User: The target is the Rho termination factor N-terminal domain-containing protein from Paenibacillus.

Target sequence: MKVTLTNSAKYGGEFHIKGQEIEVEPKHVPGLIADKVISPDTEVPEEPVETDVNKMNLAQLKDYAEQNSIDLAGATKKEDVLAAIVKAGEGNGTEPQGNAADQA

Starting nanobody, numbered sequentially: QVKLQESGGGLVQPGESLTLSCAVSVRFFYNYDLGWYRQAPGKQREMVASITSGGRIDYLDSVKGRFTVSRDNTKNTVKLQMNSLKPEDTAIYYCNAELPRPYYTIVYWGQGTQVTVSS

Predicted structure:
Amino acid sequence: MKVTLTNSAKYGGEFHIKGQEIEVEPKHVPGLIADKVISPDTEVPEEPVETDVNKMNLAQLKDYAEQNSIDLAGATKKEDVLAAIVKAGEGNGTEPQGNAADQA
Amino acid sequence: QVKLQESGGGLVQPGESLTLSCAVSVRFFYNYDLGWYRQAPGKQREMVASITSGGRIDYLDSVKGRFTVSRDNTKNTVKLQMNSLKPEDTAIYYCNAELPRPYYTIVYWGQGTQVTVSS
Repeated sequence: MKVTLTNSAKYGGEFHIKGQEIEVEPKHVPGLIADKVISPDTEVPEEPVETDVNKMNLAQLKDYAEQNSIDLAGATKKEDVLAAIVKAGEGNGTEPQGNAADQA
Repeated sequence: QVKLQESGGGLVQPGESLTLSCAVSVRFFYNYDLGWYRQAPGKQREMVASITSGGRIDYLDSVKGRFTVSRDNTKNTVKLQMNSLKPEDTAIYYCNAELPRPYYTIVYWGQGTQVTVSS
């Protein structure tokens, strides 16, 4: 995406000056805003989230299970993790709300 | 605001020496990579010397053995000792301060100081 610099920077190995328009990767935009290299008014792009569990890779499946409080029962392989997620979806029960990690 | 102020430029004869100094107005100066760049008329700006926050030093090949870069983290200064100056060293010298980030580097430049080595 195209952004305009509010401070000089090195990006992609090249020097760029204040006021120059450059092409940046969308994932870098939050850092560029925080460092005041581009305007705080720059829209932060949201990365598309895969919602079809059959298209997710192992890392995405684990994140999906964690966000939805699905117990993987020790599953570590993609097919086993996917099976646990599918099984939990059949139940449609109340999701657990408790979290033991929040301790003083 | 980050401010870089060079000093020590001037007119000299070949074989003479100059010391450039740059005062860098920042908090946590020790986190910055520092350097000296130069630009002669009609040429691209080139790195002359650099000194990282960790103390790694690099030089342009044509100035090795003649130029020495140093930093003083208590005075927030970077210096360039230039010995055995040649007419080819004539340029505007810029102080540079860089703050590395994971995917880019924040860059600050000084105004530049003229170094002229008469022929």

Advisor: All structures and binding effects discussed here are computed predictions, not experimental measurements.

User: With the starting nanobody as the baseline, what does E98D+Y103F+V107Y do to the interaction?

Advisor: It is predicted to loosen it greatly, leaving no reliable pose. All three positions are in CDR3. In the baseline, Glu98 forms a salt bridge with target Lys10, Tyr103 rests on target His28, and Val107 hydrogen-bonds through its backbone to target Asn7 and Ser8 while packing against Ser8, Ala9, Lys10 and Phe15. Aspartate may fall short, or tyrosine may crowd Val107's site, but the effects cannot be separated. The baseline stays.

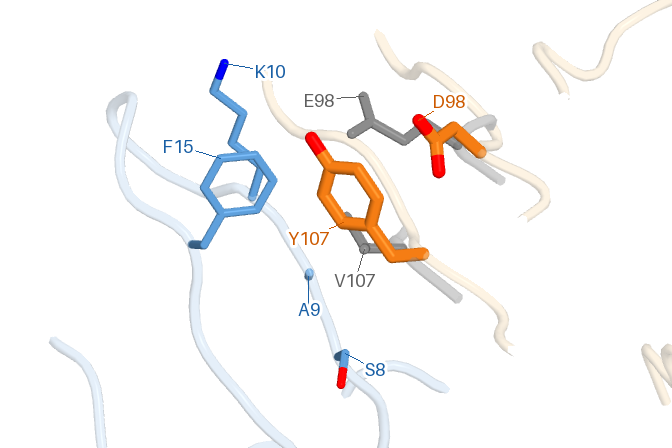
V107Y and E98D near target Ser8, Ala9, Lys10 and Phe15, with old side chains gray, new ones orange and target residues blue. Throughout, dashed lines are the polar contacts of just the one model drawn; the description keeps to bonds found in a majority of the models.

User: What would you expect Y103W+Y104I to do to binding strength?

Advisor: Probably strengthen it, according to the prediction. Trp103 keeps the contact with target His28. Tyr104 hydrogen-bonds to target Gly31, Leu32 and Asp35; Ile104 gives up those bonds and packs against target Ala9, Tyr11, Leu32 and Val37, a largely nonpolar patch that plausibly suits it. Binder Thr105 gains packing on target Lys10, while binder Ile106 leaves target Asp35. Both substitutions enter the baseline.

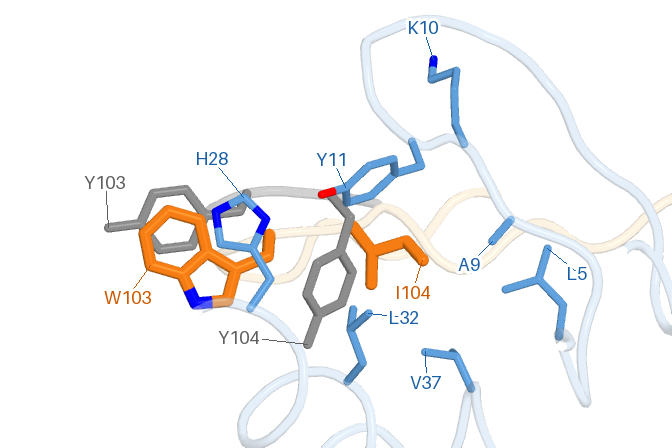
Y104I and Y103W with target Ala9, Tyr11, His28, Leu32 and Val37.

User: If the binder carried T105F+V107R, would binding get stronger?

Advisor: No, it is predicted to weaken sharply, with no dependable placement on the target. Thr105 and Val107 pair their backbones with target Lys10 and Ser8, much as neighbouring strands do. Bulkier side chains could disturb that pairing, and arginine would bring positive charge near Lys10. Neither is kept.

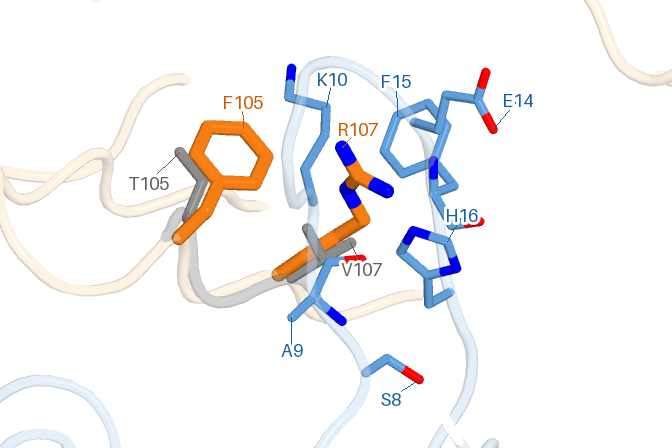
V107R and T105F overlaid on the baseline pose, near target Ser8, Ala9, Lys10 and Phe15.

User: Does the E98D+I104T variant bind more tightly or more loosely than the baseline?

Advisor: Far more loosely in the prediction, which settles on no clear pose. Threonine puts a smaller, polar group where Ile104 meets the target's nonpolar patch, and aspartate shortens the side chain that reaches target Lys10. Either could be responsible, and both are dropped.

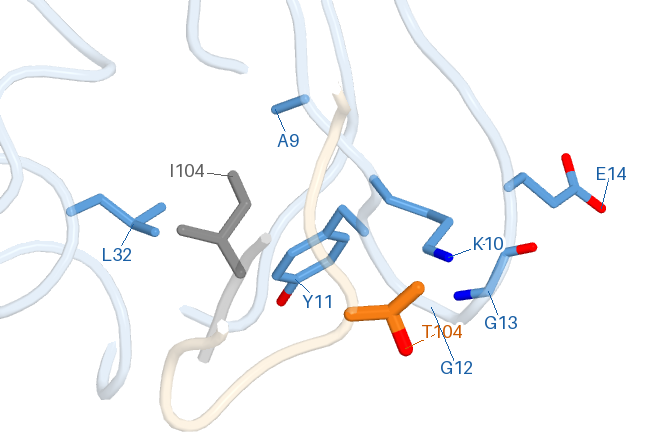
I104T overlaid on the baseline pose, near target Ala9, Tyr11 and Leu32.

User: If N96S+I106T+Y108T were the only difference from the baseline, would binding remain the same?

Advisor: No, predicted binding falls steeply, and the pose becomes uncertain. In the baseline CDR3, Asn96 only grazes target Phe15 and Tyr108 only brushes target Asn7, whereas Ile106 packs against target Val37. Weakening that hydrophobic contact is one possible cause, though all three side chains shrink together. The baseline stands.

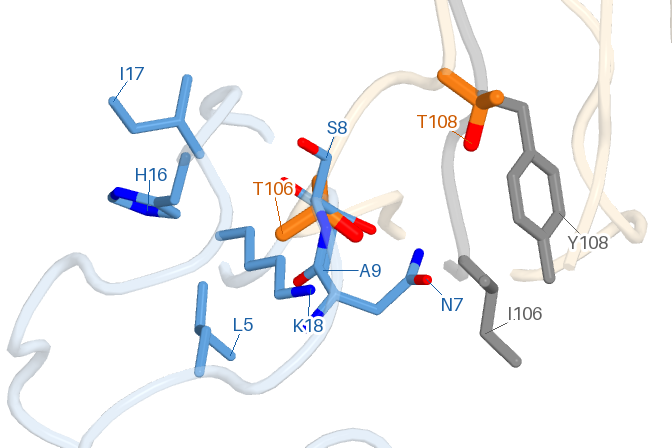
I106T and Y108T overlaid on the baseline pose, near target Asn7, Ser8 and Ala9.

User: Is the R101H variant a stronger binder than the baseline?

Advisor: No, it is predicted to be much weaker, with no trustworthy pose. Arg101, in CDR3, lies against Asp35 on the target's helix and forms a salt bridge with it. Histidine is shorter and mostly uncharged at neutral pH. Since this is the only substitution, the result suggests that arginine's charge and reach matter. Arg101 stays.

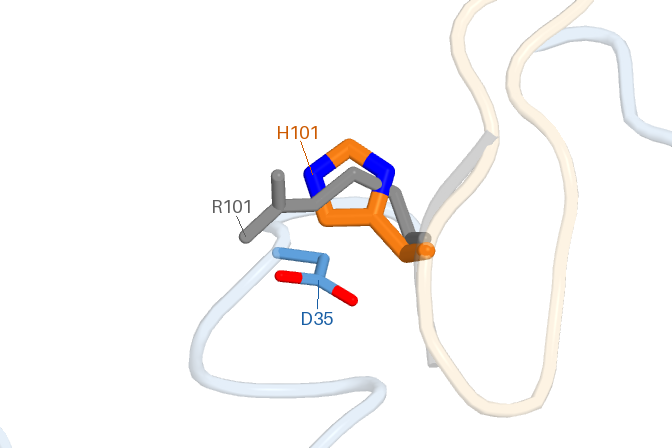
R101H beside target Asp35.

User: What does R101Y+W103T+Y108F do to the interaction?

Advisor: It loosens it severely in the model, and no convincing complex emerges. Tyrosine cannot replace Arg101's salt bridge to target Asp35, and threonine offers target His28 much less surface than Trp103. Phe108 removes a hydroxyl from a residue that hardly meets the target. Losing arginine could be enough, given R101H. None is adopted.

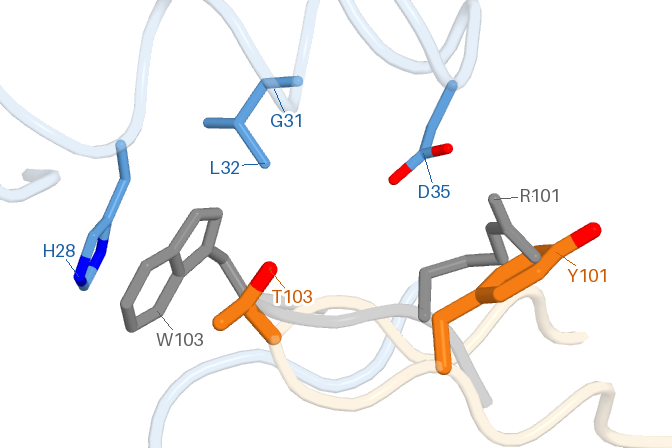
R101Y and W103T overlaid on the baseline pose, near target His28 and Asp35.

User: What would you expect from R101F+I104F+I106L?

Advisor: Probably much weaker binding, as the prediction finds no credible pose. The positive charge facing target Asp35 is again removed. The other two substitutions stay hydrophobic but reshape the side chains that meet target Leu32 and Val37, and their own effects are hidden. The baseline is unchanged.

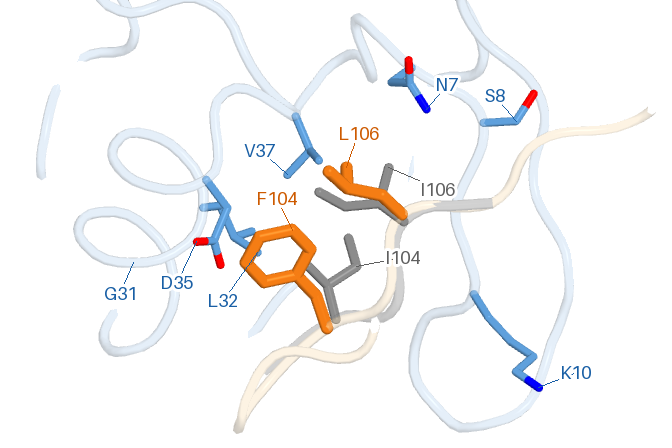
I104F and I106L overlaid on the baseline pose, near target Leu32, Asp35 and Val37.

User: Would I104Y+Y108D make binding stronger?

Advisor: No, it is predicted to weaken instead. Tyr104 regains its hydrogen bonds to target Asp35 and the backbone of Gly31 and Leu32, but loses isoleucine's contacts with Ala9 and Val37. Asp108 makes no lasting contact. Binder Ile106 shifts from target Val37 to Asp35, binder Thr105 stops packing on target Lys10, and binder Val107 loses its bond to target Asn7. The restored hydrogen bonds apparently do not offset these losses, so the baseline stays.

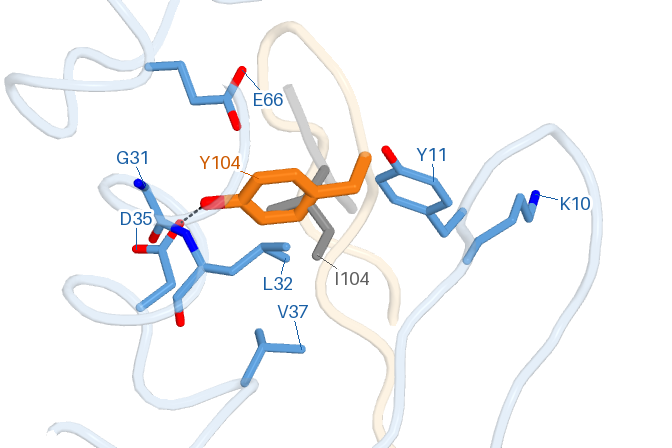
I104Y, with the baseline binder overlaid on the new pose, near target Tyr11, Gly31, Leu32 and Asp35.

User: Does W103Y bind more tightly or more loosely than the baseline?

Advisor: Neither; it is predicted to bind about as well. Either ring packs against target His28. This variant differs from the start only by Ile104, which points to Y104I as the main source of the second trial's gain. The baseline keeps Trp103.

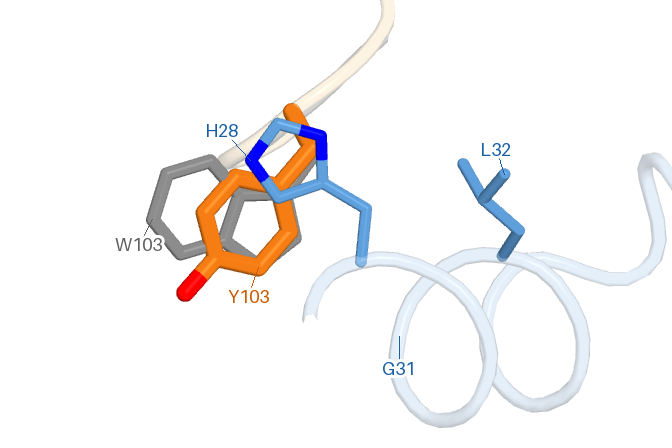
W103Y near target His28, Gly31 and Leu32.

User: With W103Y+T105E+V107F, would binding remain the same?

Advisor: No, it would decrease greatly by the prediction, with no well-defined pose. Tyr103 is tolerated alone, so suspicion falls on the other two. Glutamate might in principle attract target Lys10, but it replaces a β-branched residue suited to strand pairing, and phenylalanine may not fit Val107's place beside target Phe15. All are discarded.

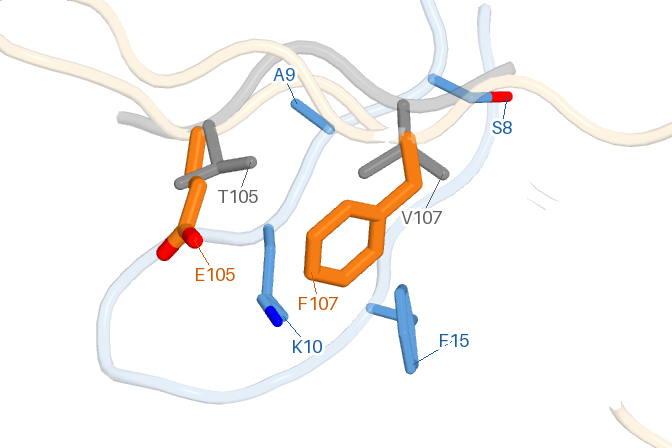
V107F and T105E overlaid on the baseline pose, near target Ser8, Ala9, Lys10 and Phe15.

User: Is P102T+V107S a stronger binder than the baseline?

Advisor: No, it is modelled as far weaker, and its position on the target is unresolved. Pro102 has only a glancing contact with target Asp35, but its ring may hold CDR3 in shape. Serine lacks the methyl groups that let Val107 pack against target Ala9 and Phe15. Either loss could matter, and the baseline holds.

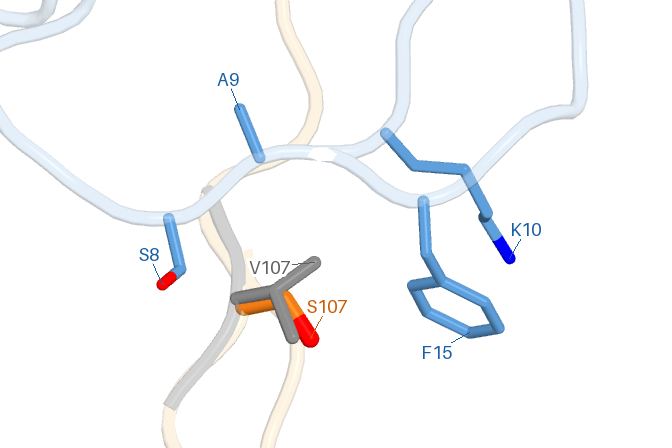
V107S overlaid on the baseline pose, near target Ser8, Ala9, Lys10 and Phe15.

User: What does W103L+T105W+I106L do to the interaction?

Advisor: It is predicted to loosen it drastically, with no reliable docking. Leu103 removes the ring facing target His28, Trp105 adds bulk beside target Lys10, and Leu106 moves the branch point of the side chain touching target Val37. These contacts do not single out a cause. Nothing carries forward.

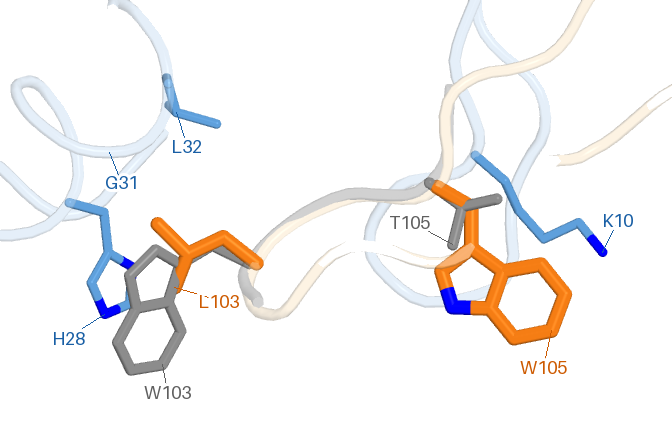
W103L and T105W near target Lys10, His28, Gly31 and Leu32.

User: What would you expect I104W+T105W+Y108W to do?

Advisor: Probably strengthen binding, the model indicates. Trp104 keeps target Tyr11 and Leu32, trades Ala9 and Val37 for His28 and Gly31, and hydrogen-bonds to Asp35. Its indole offers both a broad nonpolar face and a hydrogen-bond donor. Trp105 preserves the backbone bond and packing with target Lys10, Trp108 gains a hydrogen bond to target Asn7, and binder Ile106 regains target Asp35. The three join the baseline together, their individual shares unknown.

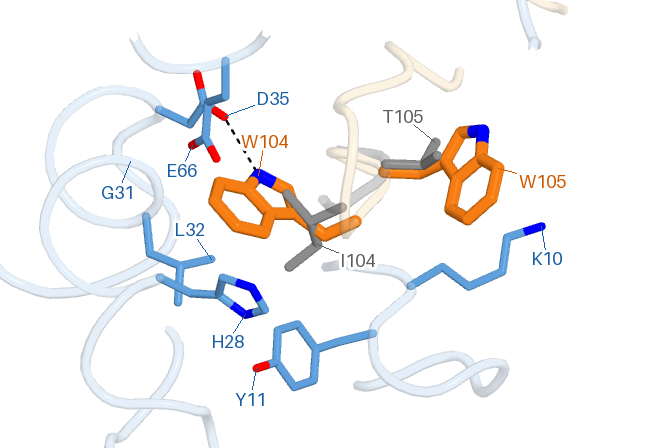
I104W and T105W, with the previous binder overlaid on the new pose, near target Lys10, Tyr11, His28, Leu32 and Asp35.

User: If the binder carried W108I, would binding get stronger?

Advisor: No, the prediction is that it weakens. Isoleucine cannot make Trp108's hydrogen bond to target Asn7 and has no persistent target contact. Binder Val107 also loses its bond to Asn7, and binder Ile106 its packing on target Val37. Both losses accompanied Asp108 too, suggesting that a large ring here steadies the neighbouring residues. Trp108 stays.

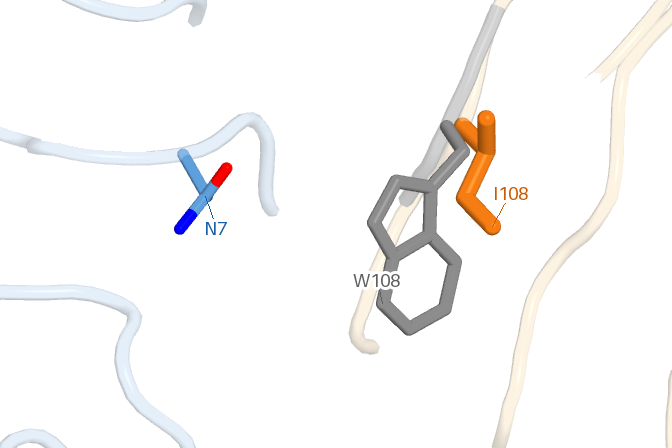
W108I beside target Asn7.

User: Does W105T bind more tightly or more loosely than the baseline?

Advisor: More tightly, as predicted. Thr105 keeps the backbone bond to target Lys10, although neither it nor binder Val107 now packs against that lysine. The contacts do not explain the gain; threonine's preference for an extended backbone may help. The earlier triple tryptophan improvement therefore seems to come from positions 104 and 108. Thr105 enters the baseline.

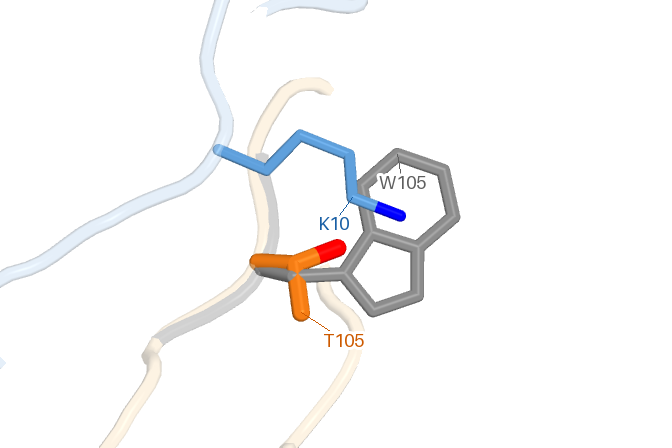
W105T beside target Lys10.

User: If T105V+V107F+W108L were the only difference, would binding remain the same?

Advisor: No, computed binding drops heavily, and no pose is convincing. Valine resembles Thr105 in shape but lacks its hydroxyl. Phenylalanine may crowd Val107's site against target Ser8, Ala9 and Phe15, and leucine cannot supply Trp108's hydrogen bond to target Asn7. The baseline is retained.

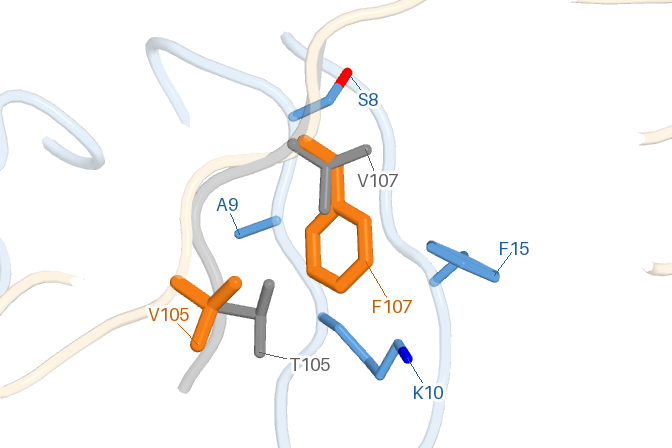
V107F and T105V overlaid on the baseline pose, near target Ser8, Ala9, Lys10 and Phe15.

User: Is I106N+V107I a stronger binder than the baseline?

Advisor: No, it is predicted to be far weaker, without a dependable pose. Asparagine puts a polar amide where Ile106 packs against target Asp35 and Val37. Isoleucine adds just one carbon to Val107, but this pairing cannot show whether that is tolerated. Both are dropped.

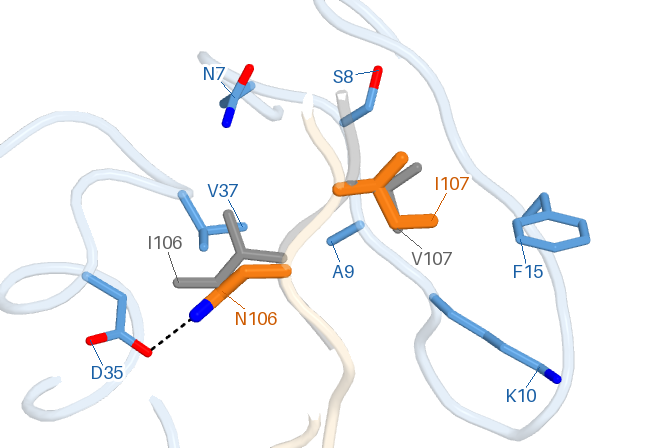
V107I and I106N near target Ser8, Ala9, Phe15, Asp35 and Val37.

User: Which design is best overall, and what does this target want from a binder?

Advisor: The best carries Y103W+Y104W+Y108W relative to the start. It is predicted to bind far better, with a confidently modelled interface.

Final sequence: QVKLQESGGGLVQPGESLTLSCAVSVRFFYNYDLGWYRQAPGKQREMVASITSGGRIDYLDSVKGRFTVSRDNTKNTVKLQMNSLKPEDTAIYYCNAELPRPWWTIVWWGQGTQVTVSS

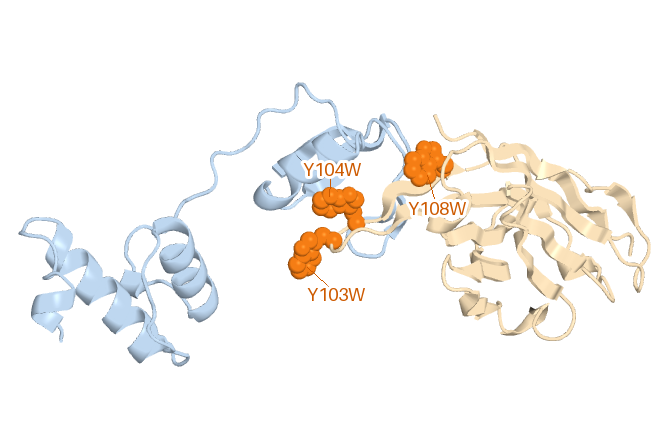
The whole final complex, with the target pale blue, the binder pale orange and side chains that differ from the start as orange spheres.

The predictions favor a CDR3 that pairs with the target's backbone while covering the nearby helix. Binder Thr105 and Val107 provide the pairing, with target Lys10 and Ser8, and framework Tyr37 and Trp109 pack against target Phe15. Toward the helix, the predictions favor arginine at binder position 101 for target Asp35, tryptophan or tyrosine at 103 for His28, and tryptophan at 104 to cover Tyr11 and Leu32 while bonding to Asp35. Isoleucine at 106 suits target Val37, and tryptophan at 108 engages target Asn7.

They argue against removing Arg101, shrinking Trp108 or placing tryptophan at 105. Replacing Glu98, Ile106 or Val107 also looks risky: every such variant is predicted to bind far worse, though each carries other substitutions as well.